The target is the chromosomal replication initiator DnaA from Alphaproteobacteria.

Target sequence: MERAARQKDELNVRLAAGITGFSLGIPSEAILNGEQREHRIARARQVAMYLSHVVLGMSLARIAAATGRDRSTVAYGCHKIEDFRDDPRMDDWLDDLEIRLRSAAGLDAGMRPPSPPPAEHLPLT

Starting minibinder sequence: SAITRLREYVEFLRVMLENKAKLRAEGNEAAKNIYARVQDMYKDFNVLIIEDENGEIVAVRFGDKQLDYAENKDPEFRALFKEMVALRAELKQ

Predicted structure:
């Protein structure tokens, strides 16, 4: 029972990382399991955790368990991404990722607004 | 490089296939059309699939860089290409 729930949570987080990584040109495995040497990878991980929380409805504790991270690290990452949404360009990009993730997860009504042009290099800092 | 992009695309397809299986197990009808639901993301990644007259996939292009199966004998490329074809077929079912 716990193993099946953990597997489902891990799949959901992988989906969020897949959507984030595809937008950024970063493999989802690097986002979830990679070293934190590169700032873009660390930030992409925070975005994946954030989307897991706000789109897929996972609690911070479940995200922490699914990623092998401290709950405080997950909470900090989500807060940081929320702060980044003060930048309209970041806000628009995250809105697009939310729409795409909701669609891929079967959480929408089948309607999708036109996508904004993706940025070639997103300023995650 | 184009082979790096192919690795990334194959990884994305693997994630989508796992997602499809999860949705099917949950009874979510989105599993039936997951390929269509993510199709615009394929365009954002600049992936173009090249088919011959018989519908066989013979090349993949990432932006302006094309990898032709018949012309590229690199074993890693050929393995990834075959996996890409198989994953796409399963994802469309």
């Amino acid at each position: 029972m716990e193993r099946a729930a953990r597997q489902k949570d891990e799949l959901n987080v992988r989906l969020a990382a897949g959507i984030t990584g595809f937008s950024l040109g970063i493999p989802s495995e690097a986002i979830l399991n990679g070293e934190q040497r590169e700032h873009r990878i660390a930030r992409a991980r925070q975005v994946a955790m954030y989307l897991s929380h706000v789109v897929l409805g996972m609690s911070l504790a479940r995200i922490a368990a699914a990623t092998g991270r401290d709950r405080s690290t997950v909470a900090y990452g989500c807060h940081k991404i929320e702060d980044f949404r003060d930048d309209p360009r970041m806000d628009d990009w995250l809105d697009d990722l939310e729409i795409r993730l909701r669609s891929a997860a079967g959480l929408d009504a089948g309607m999708r607004p036109p996508s904004p042009p993706p940025a070639e290099h997103l300023p995650l800092t | 490089s184009a082979i790096t992009r192919l690795r990334e695309y194959v990884e994305f397809l693997r994630v989508m296939l796992e997602n499809k299986a999860k949705l099917r197990a949950e009874g979510n009808e989105a599993a039936k059309n997951i390929y269509a639901r993510v199709q615009d993301m394929y365009k954002d990644f600049n992936v173009l699939i090249i088919e011959d007259e018989n519908g066989e996939i013979v090349a993949v292009r990432f932006g302006d860089k094309q990898l032709d199966y018949a012309e590229n004998k690199d074993p890693e490329f050929r393995a990834l290409f075959k996996e890409m074809v198989a994953l796409r077929a399963e994802l469309k079912q």

All structures and binding outcomes described here are computational predictions, and none comes from an experiment.

## Mutant 1: I34V

Due to I34V, the predicted interaction is severely undermined. In the starting design, I34 on the binder's second helix rests against the target's A104. Valine, shorter by one carbon, finds no steady partner, and the binder's M16 and M41 also lose touch with the target's L15 and F22, respectively. New contacts with the target's I19 and S23 do not compensate. The reach of isoleucine probably helps seat the helix, and the starting design remains the incumbent.

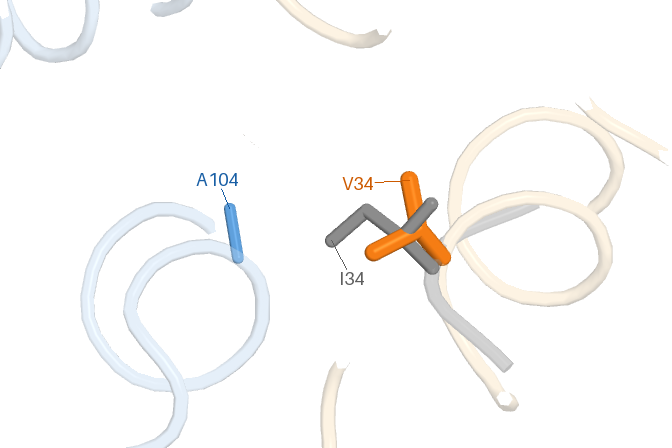
I34V beside the target's A104, with the old side chain in gray, the new one in orange and the target's residues in blue. The close-ups each come from a single predicted structure, whose polar contacts are dashed; a bond that most other predictions lack is treated as absent in the text.

## Mutant 2: K22F

If K22F is applied to the binder, binding is expected to go down. K22, on the first helix, lies against the target's L11 and donates a hydrogen bond to its N12. Phenylalanine keeps the L11 contact and reaches the target's K8, but its ring cannot supply that bond. The site appears to suit a hydrocarbon stem with a polar tip, and lysine stays.

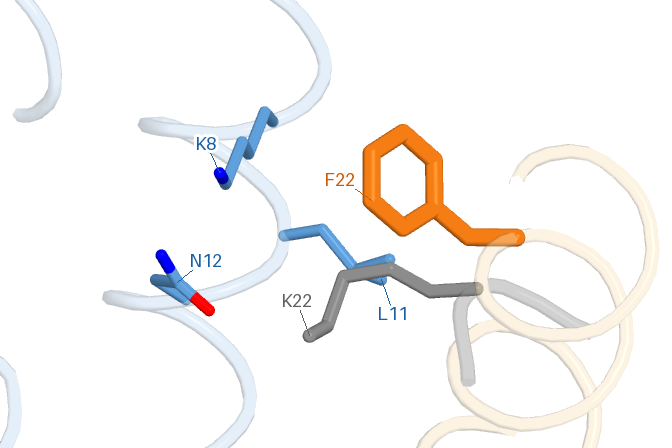
K22F with the target's K8, L11 and N12.

## Mutant 3: E26N

The E26N mutant is predicted to bind less strongly than the incumbent. E26, on the binder's first helix, forms a salt bridge with the target's K8, whereas the shorter, neutral asparagine only grazes that lysine. No other contact changes, so the missing charge pair is the likely cause, and the replacement is dropped.

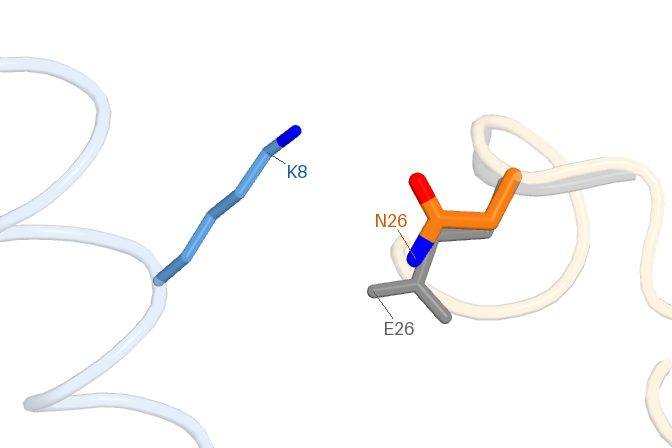
E26N next to the target's K8.

## Mutant 4: A30T

What A30T does is sharply reduce computed binding. A30, on the binder's second helix, makes only glancing contact with G106 in a target loop, yet with threonine here the binder cannot be placed reliably on the target. A plausible reading is that the chains pass too close to admit a branched side chain. Alanine is kept.

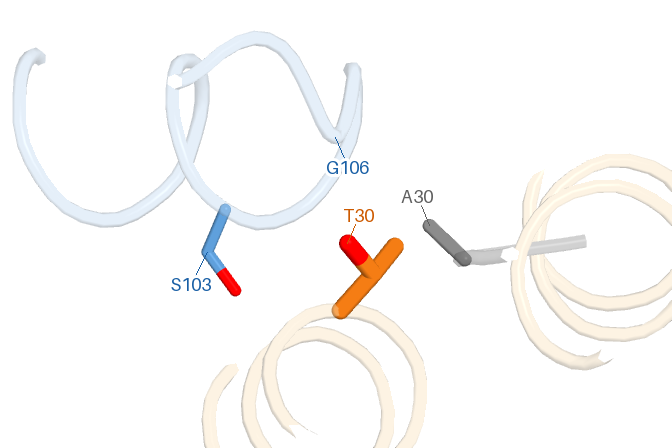
A30T near the target's S103 and G106.

## Mutant 5: F45M

With F45M, the modelled interaction is reinforced. F45, on the binder's second helix, touches the target's F22 and G25, and methionine retains only F22. Elsewhere, the binder's F12 gains the target's I19 and its M41 gains the target's S23, while its E8 slips off the target's P27. A flexible chain in place of a rigid ring may let the neighbouring nonpolar residues settle more closely. This mutant becomes the incumbent.

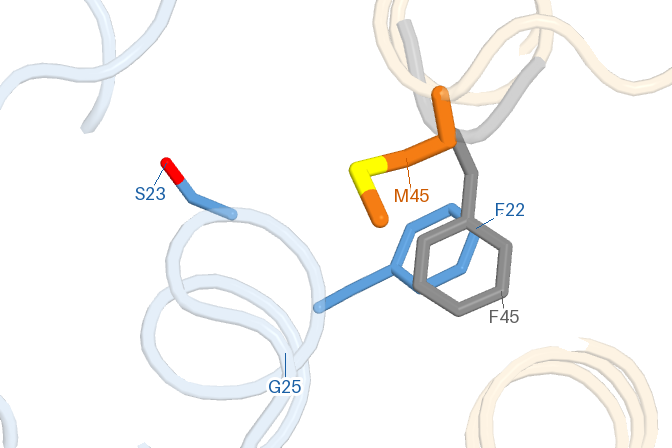
F45M with the target's F22, S23 and G25.

## Mutant 6: Y42K

If Y42K is added, predicted binding goes up. Y42, on the binder's second helix, leans on the target's F22, which lysine scarcely reaches. The gains lie on the first helix, where E8 recovers the target's P27 and hydrogen-bonds to its I26 backbone, and V15 meets the target's G18. Meanwhile the binder's M16 leaves the target's L15, and its R37 gives up bonds to the target's S103 and D108.

Removing the ring may allow a better overall seating, even at the price of some contacts. The incumbent is now F45M/Y42K.

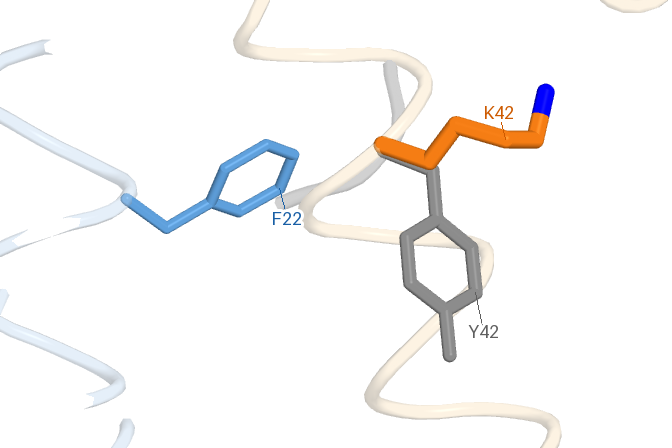
Y42K beside the target's F22.

## Mutant 7: R37Y

In the model, the R37Y mutant seems to bind far less strongly than the incumbent. R37, on the binder's second helix, now sits near the like charge of the target's R112, so a neutral residue might look harmless. Yet tyrosine yields no dependable arrangement of the complex. The contacts do not explain this, although a stiff ring may fit poorly where arginine can bend. Arginine stays.

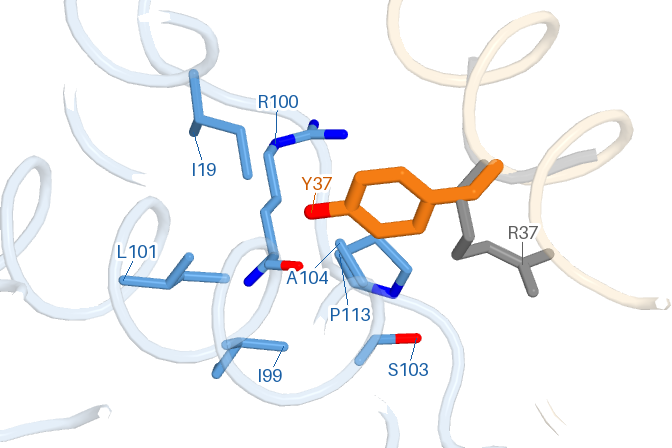
R37Y laid onto the incumbent's pose, among target residues including R100, S103 and A104.

## Mutant 8: N19V

The effect of N19V is a steep fall in predicted binding. N19, on the binder's first helix, lies against the target's L15 and hydrogen-bonds to the backbone of its A104. Valine has no polar group for that bond, and the mutant's position on the target becomes uncertain. The amide, which is retained, probably helps fix the register between the proteins.

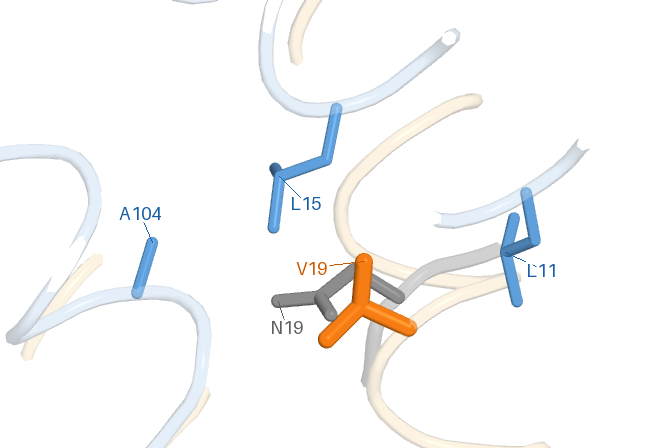
N19V with the target's L11, L15 and A104.

## Mutant 9: V15E

Due to V15E, the computed interaction is greatly weakened. V15, on the binder's first helix, nestles among R14, L15 and G18 of a target helix. Glutamate might in principle pair with that arginine, but no credible bound structure emerges. Burying a carboxylate in this close, largely nonpolar spot presumably costs more than any pairing could return. The incumbent keeps valine.

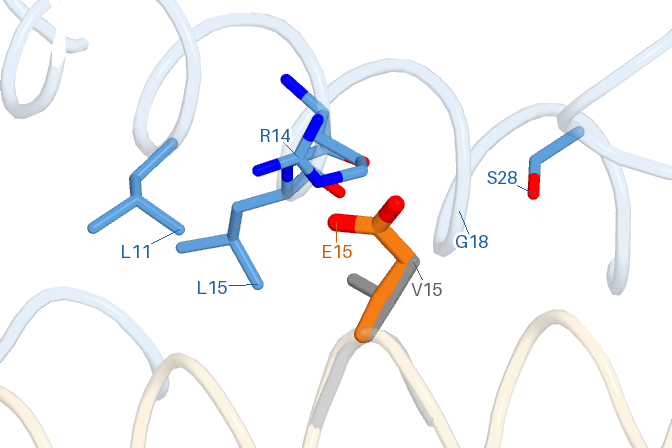
V15E superimposed on the incumbent's pose, near target residues including R14, L15 and G18.

## Mutant 10: L23P

If L23P is introduced, binding is expected to drop a long way. The binder's L23 only brushes the target's A104 and A105, but proline leaves the complex without a well-defined geometry. Proline lacks the backbone amide hydrogen that a helix relies on, so it probably distorts the first helix, which also carries the binder's N19, K22 and E26. The replacement is not carried forward.

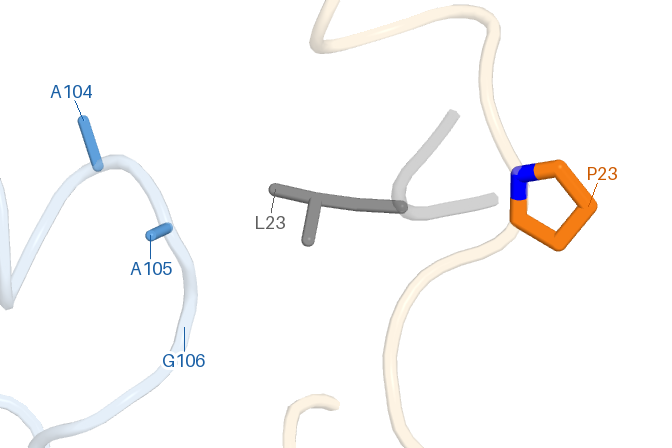
L23P laid onto the incumbent's pose, beside the target's A104, A105 and G106.

## Mutant 11: M41E

The M41E mutant is computed to bind much less strongly than the incumbent. M41, on the binder's second helix, fits among the target's I19, F22, S23 and R100. Glutamate keeps F22 and R100, even forming a salt bridge with the latter, but loses I19 and S23. The binder's F12 also parts from the target's I19, and its E11 loses a hydrogen bond to the target's S28. A charge pair seems a poor substitute for nonpolar packing here, and methionine stays.

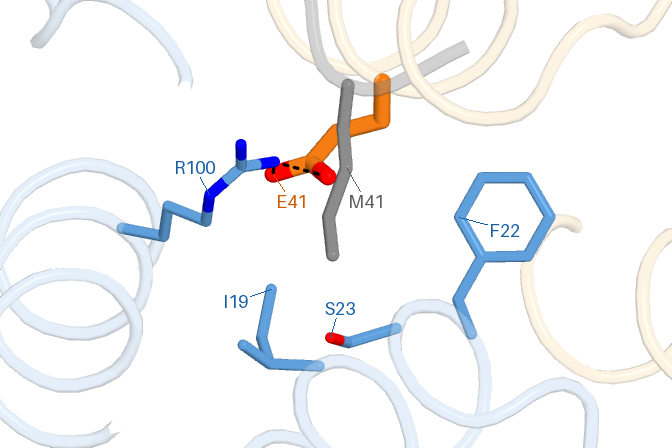
M41E among the target's I19, F22, S23 and R100.

## Mutant 12: E8I

What E8I does, in essence, is leave predicted binding as it was. E8, on the binder's first helix, touches the target's G25 and P27 and hydrogen-bonds to the backbone of G25 and I26. Isoleucine exchanges those bonds for nonpolar contact with the same loop and with the target's F22. Elsewhere, the salt bridge to the target's K8 returns, while hydrogen bonds to its E29 and S115 lapse. Gains and losses apparently cancel, and the incumbent stands.

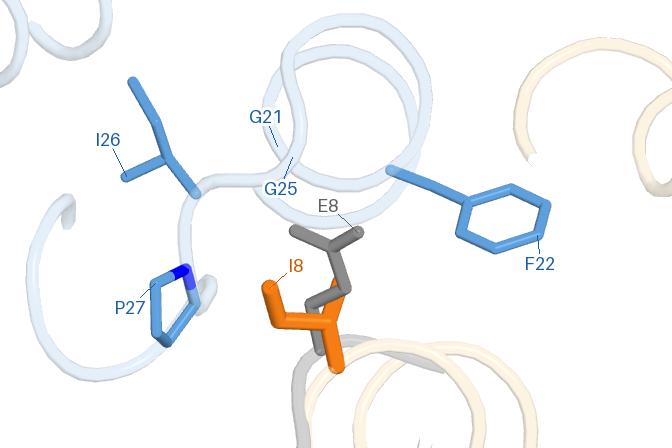
E8I with the target's G21, F22, G25, I26 and P27.

## Mutant 13: M41R

With M41R, the modelled interaction is badly undermined. Where the binder's methionine lay against the target's I19, F22, S23 and R100, arginine gives no trustworthy placement at all. Its length and possible repulsion from R100 may contribute. Since glutamate also fares poorly, the simpler inference is that this site disfavours a charge of either sign. M41 is again retained.

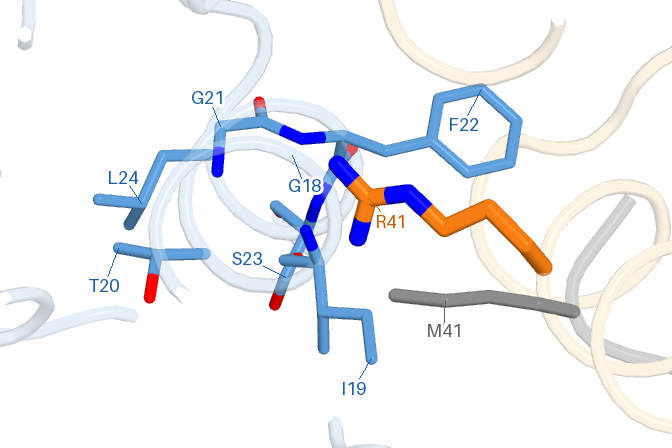
M41R overlaid on the incumbent's pose, along the target's G18 to L24.

## Mutant 14: E11S

If E11S is applied, computed binding stays about flat. E11, on the binder's first helix, touches the target's P27 and E29 and hydrogen-bonds to the S28 side chain and the backbone of S28 and E29. Serine preserves the P27 contact and the S28 bonds, and bonds to the E29 side chain instead. The binder's R14 gains a salt bridge with that glutamate, while contacts with the target's R14, I26 and S115 are lost. Hydrogen bonding seems to matter more than charge here. The incumbent is unchanged.

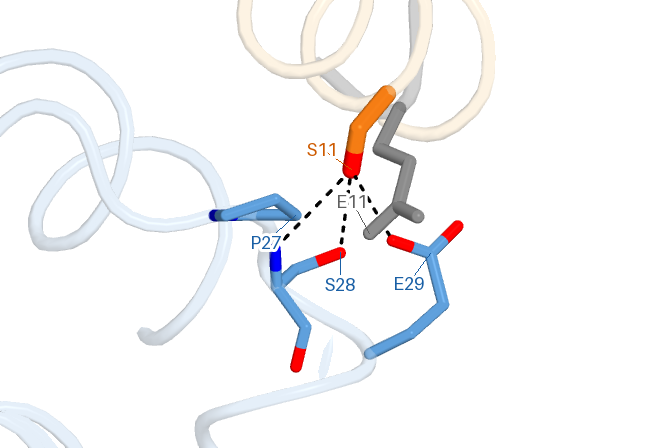
E11S beside the target's P27, S28 and E29.

## Mutant 15: D44R

By prediction, the D44R mutant holds the target far less strongly than the incumbent. D44, on the binder's second helix, forms a salt bridge with the target's R100, hydrogen-bonds to its S115 and touches its P116. Arginine finds the target's D96 and P117 instead, but brings positive charge close to R100, and the bridge between the binder's D40 and the target's R112 disappears. Turning attraction into repulsion probably outweighs the new pairing, so aspartate remains.

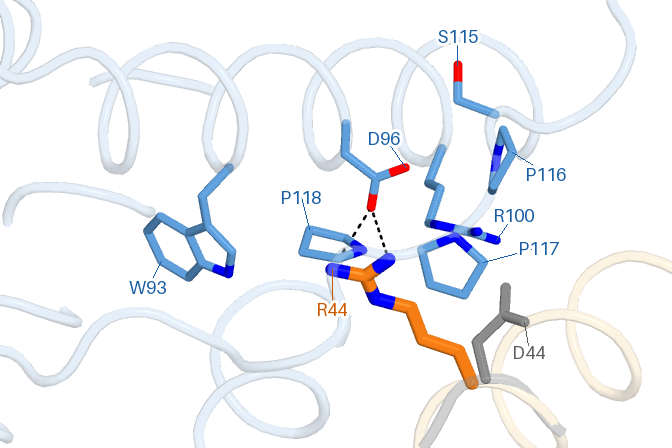
D44R among target residues including D96, R100, S115 and P117.

## Mutant 16: N19I

What N19I does is cut predicted binding heavily. Isoleucine offers more nonpolar surface than valine for the target's L15, yet it too leaves the binding mode unresolved. Neither branched hydrocarbon can reproduce the hydrogen bond from the binder's N19 to the target's A104 backbone. This supports a role for the amide, although poor shape may also contribute, and asparagine is kept.

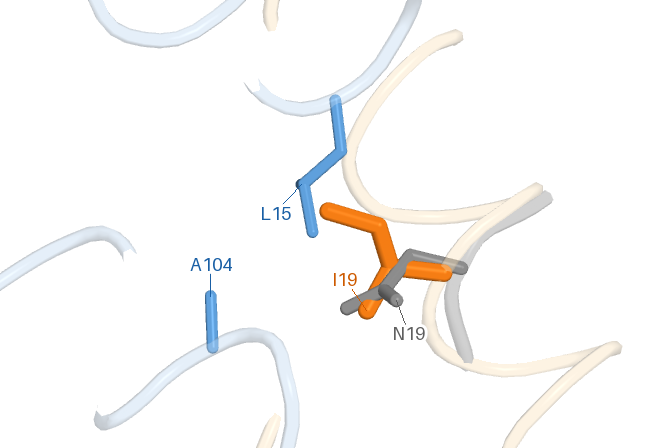
N19I laid onto the incumbent's pose, with the target's L15 and A104.

## Mutant 17: E8A

Due to E8A, the predicted interaction is strengthened. Alanine gives up glutamate's hydrogen bonds to the target backbone but lies against the target's G25, I26 and P27. The binder's T4 now reaches P27 and its M16 meets the target's A104, while some packing against the target's R14 and G18 is lost. Because isoleucine brings no gain here, removing the charge seems insufficient, and small size may be what lets the first helix settle against the loop. This mutant becomes the incumbent.

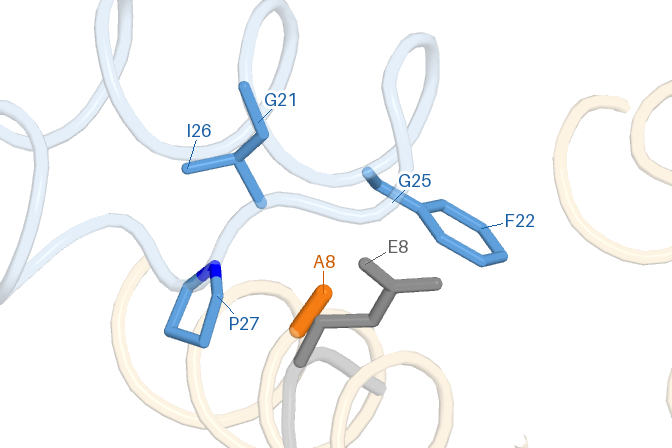
E8A with the target's G21, F22, G25, I26 and P27.

## Mutant 18: E18R

If E18R is introduced, binding is expected to stay roughly level. E18, on the binder's first helix, rests on the target's L11 and forms a salt bridge with the target's R14. Arginine loses the bridge and only skims L11. The contacts do not explain why this costs so little, though exposed salt bridges often contribute only weakly. The replacement is not adopted.

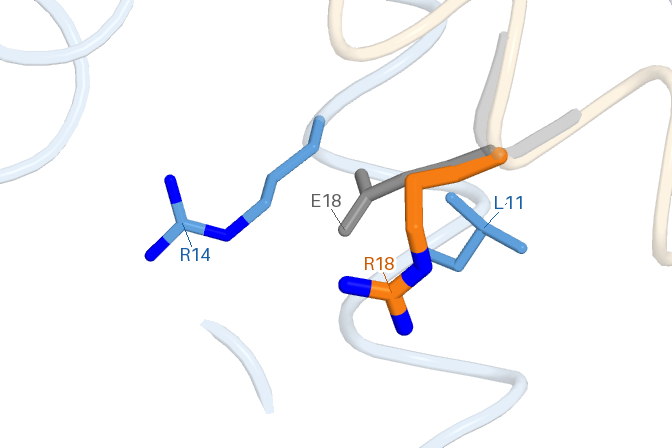
E18R near the target's L11 and R14.

## The final design and what the target favours

The best design of the series is E8A/Y42K/F45M, which is predicted to bind far better than the starting design and has a confidently modelled interface.

Final sequence: SAITRLRAYVEFLRVMLENKAKLRAEGNEAAKNIYARVQDMKKDMNVLIIEDENGEIVAVRFGDKQLDYAENKDPEFRALFKEMVALRAELKQ

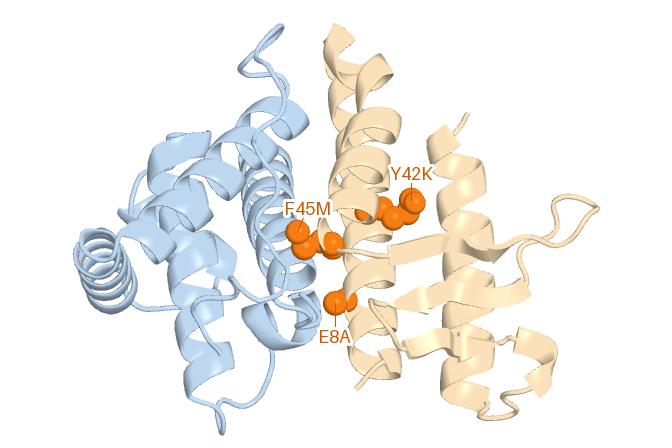
The whole final complex, with the target in pale blue, the binder in pale orange and the side chains that differ from the start as orange spheres.

The predictions favour a binder that lays nonpolar side chains over the target's L15, I19, F22 and A104. On the binder, this means a compact hydrophobic residue at 15, the full reach of isoleucine at 34 and flexible methionines at 41 and 45, alongside F12, which is not varied. Large rings are not automatically helpful near the target's F22, since methionine outranks phenylalanine at binder position 45 and lysine outranks tyrosine at 42. Alanine is preferred at binder positions 8 and 30, which face target loops at G25 and G106.

Around this core, the predictions favour particular polar partners: the binder's N19 for the target's A104 backbone, K22 for its N12, E26 for its K8 and D44 for its R100. Binder position 11 accepts glutamate or serine, and position 18 tolerates a charge reversal. The changes to avoid in the binder are a charge at 41, an acid at 15, a branched hydrocarbon at 19, arginine at 44, tyrosine at 37, added bulk at 30, a shorter side chain at 34 and proline at 23 within the first helix.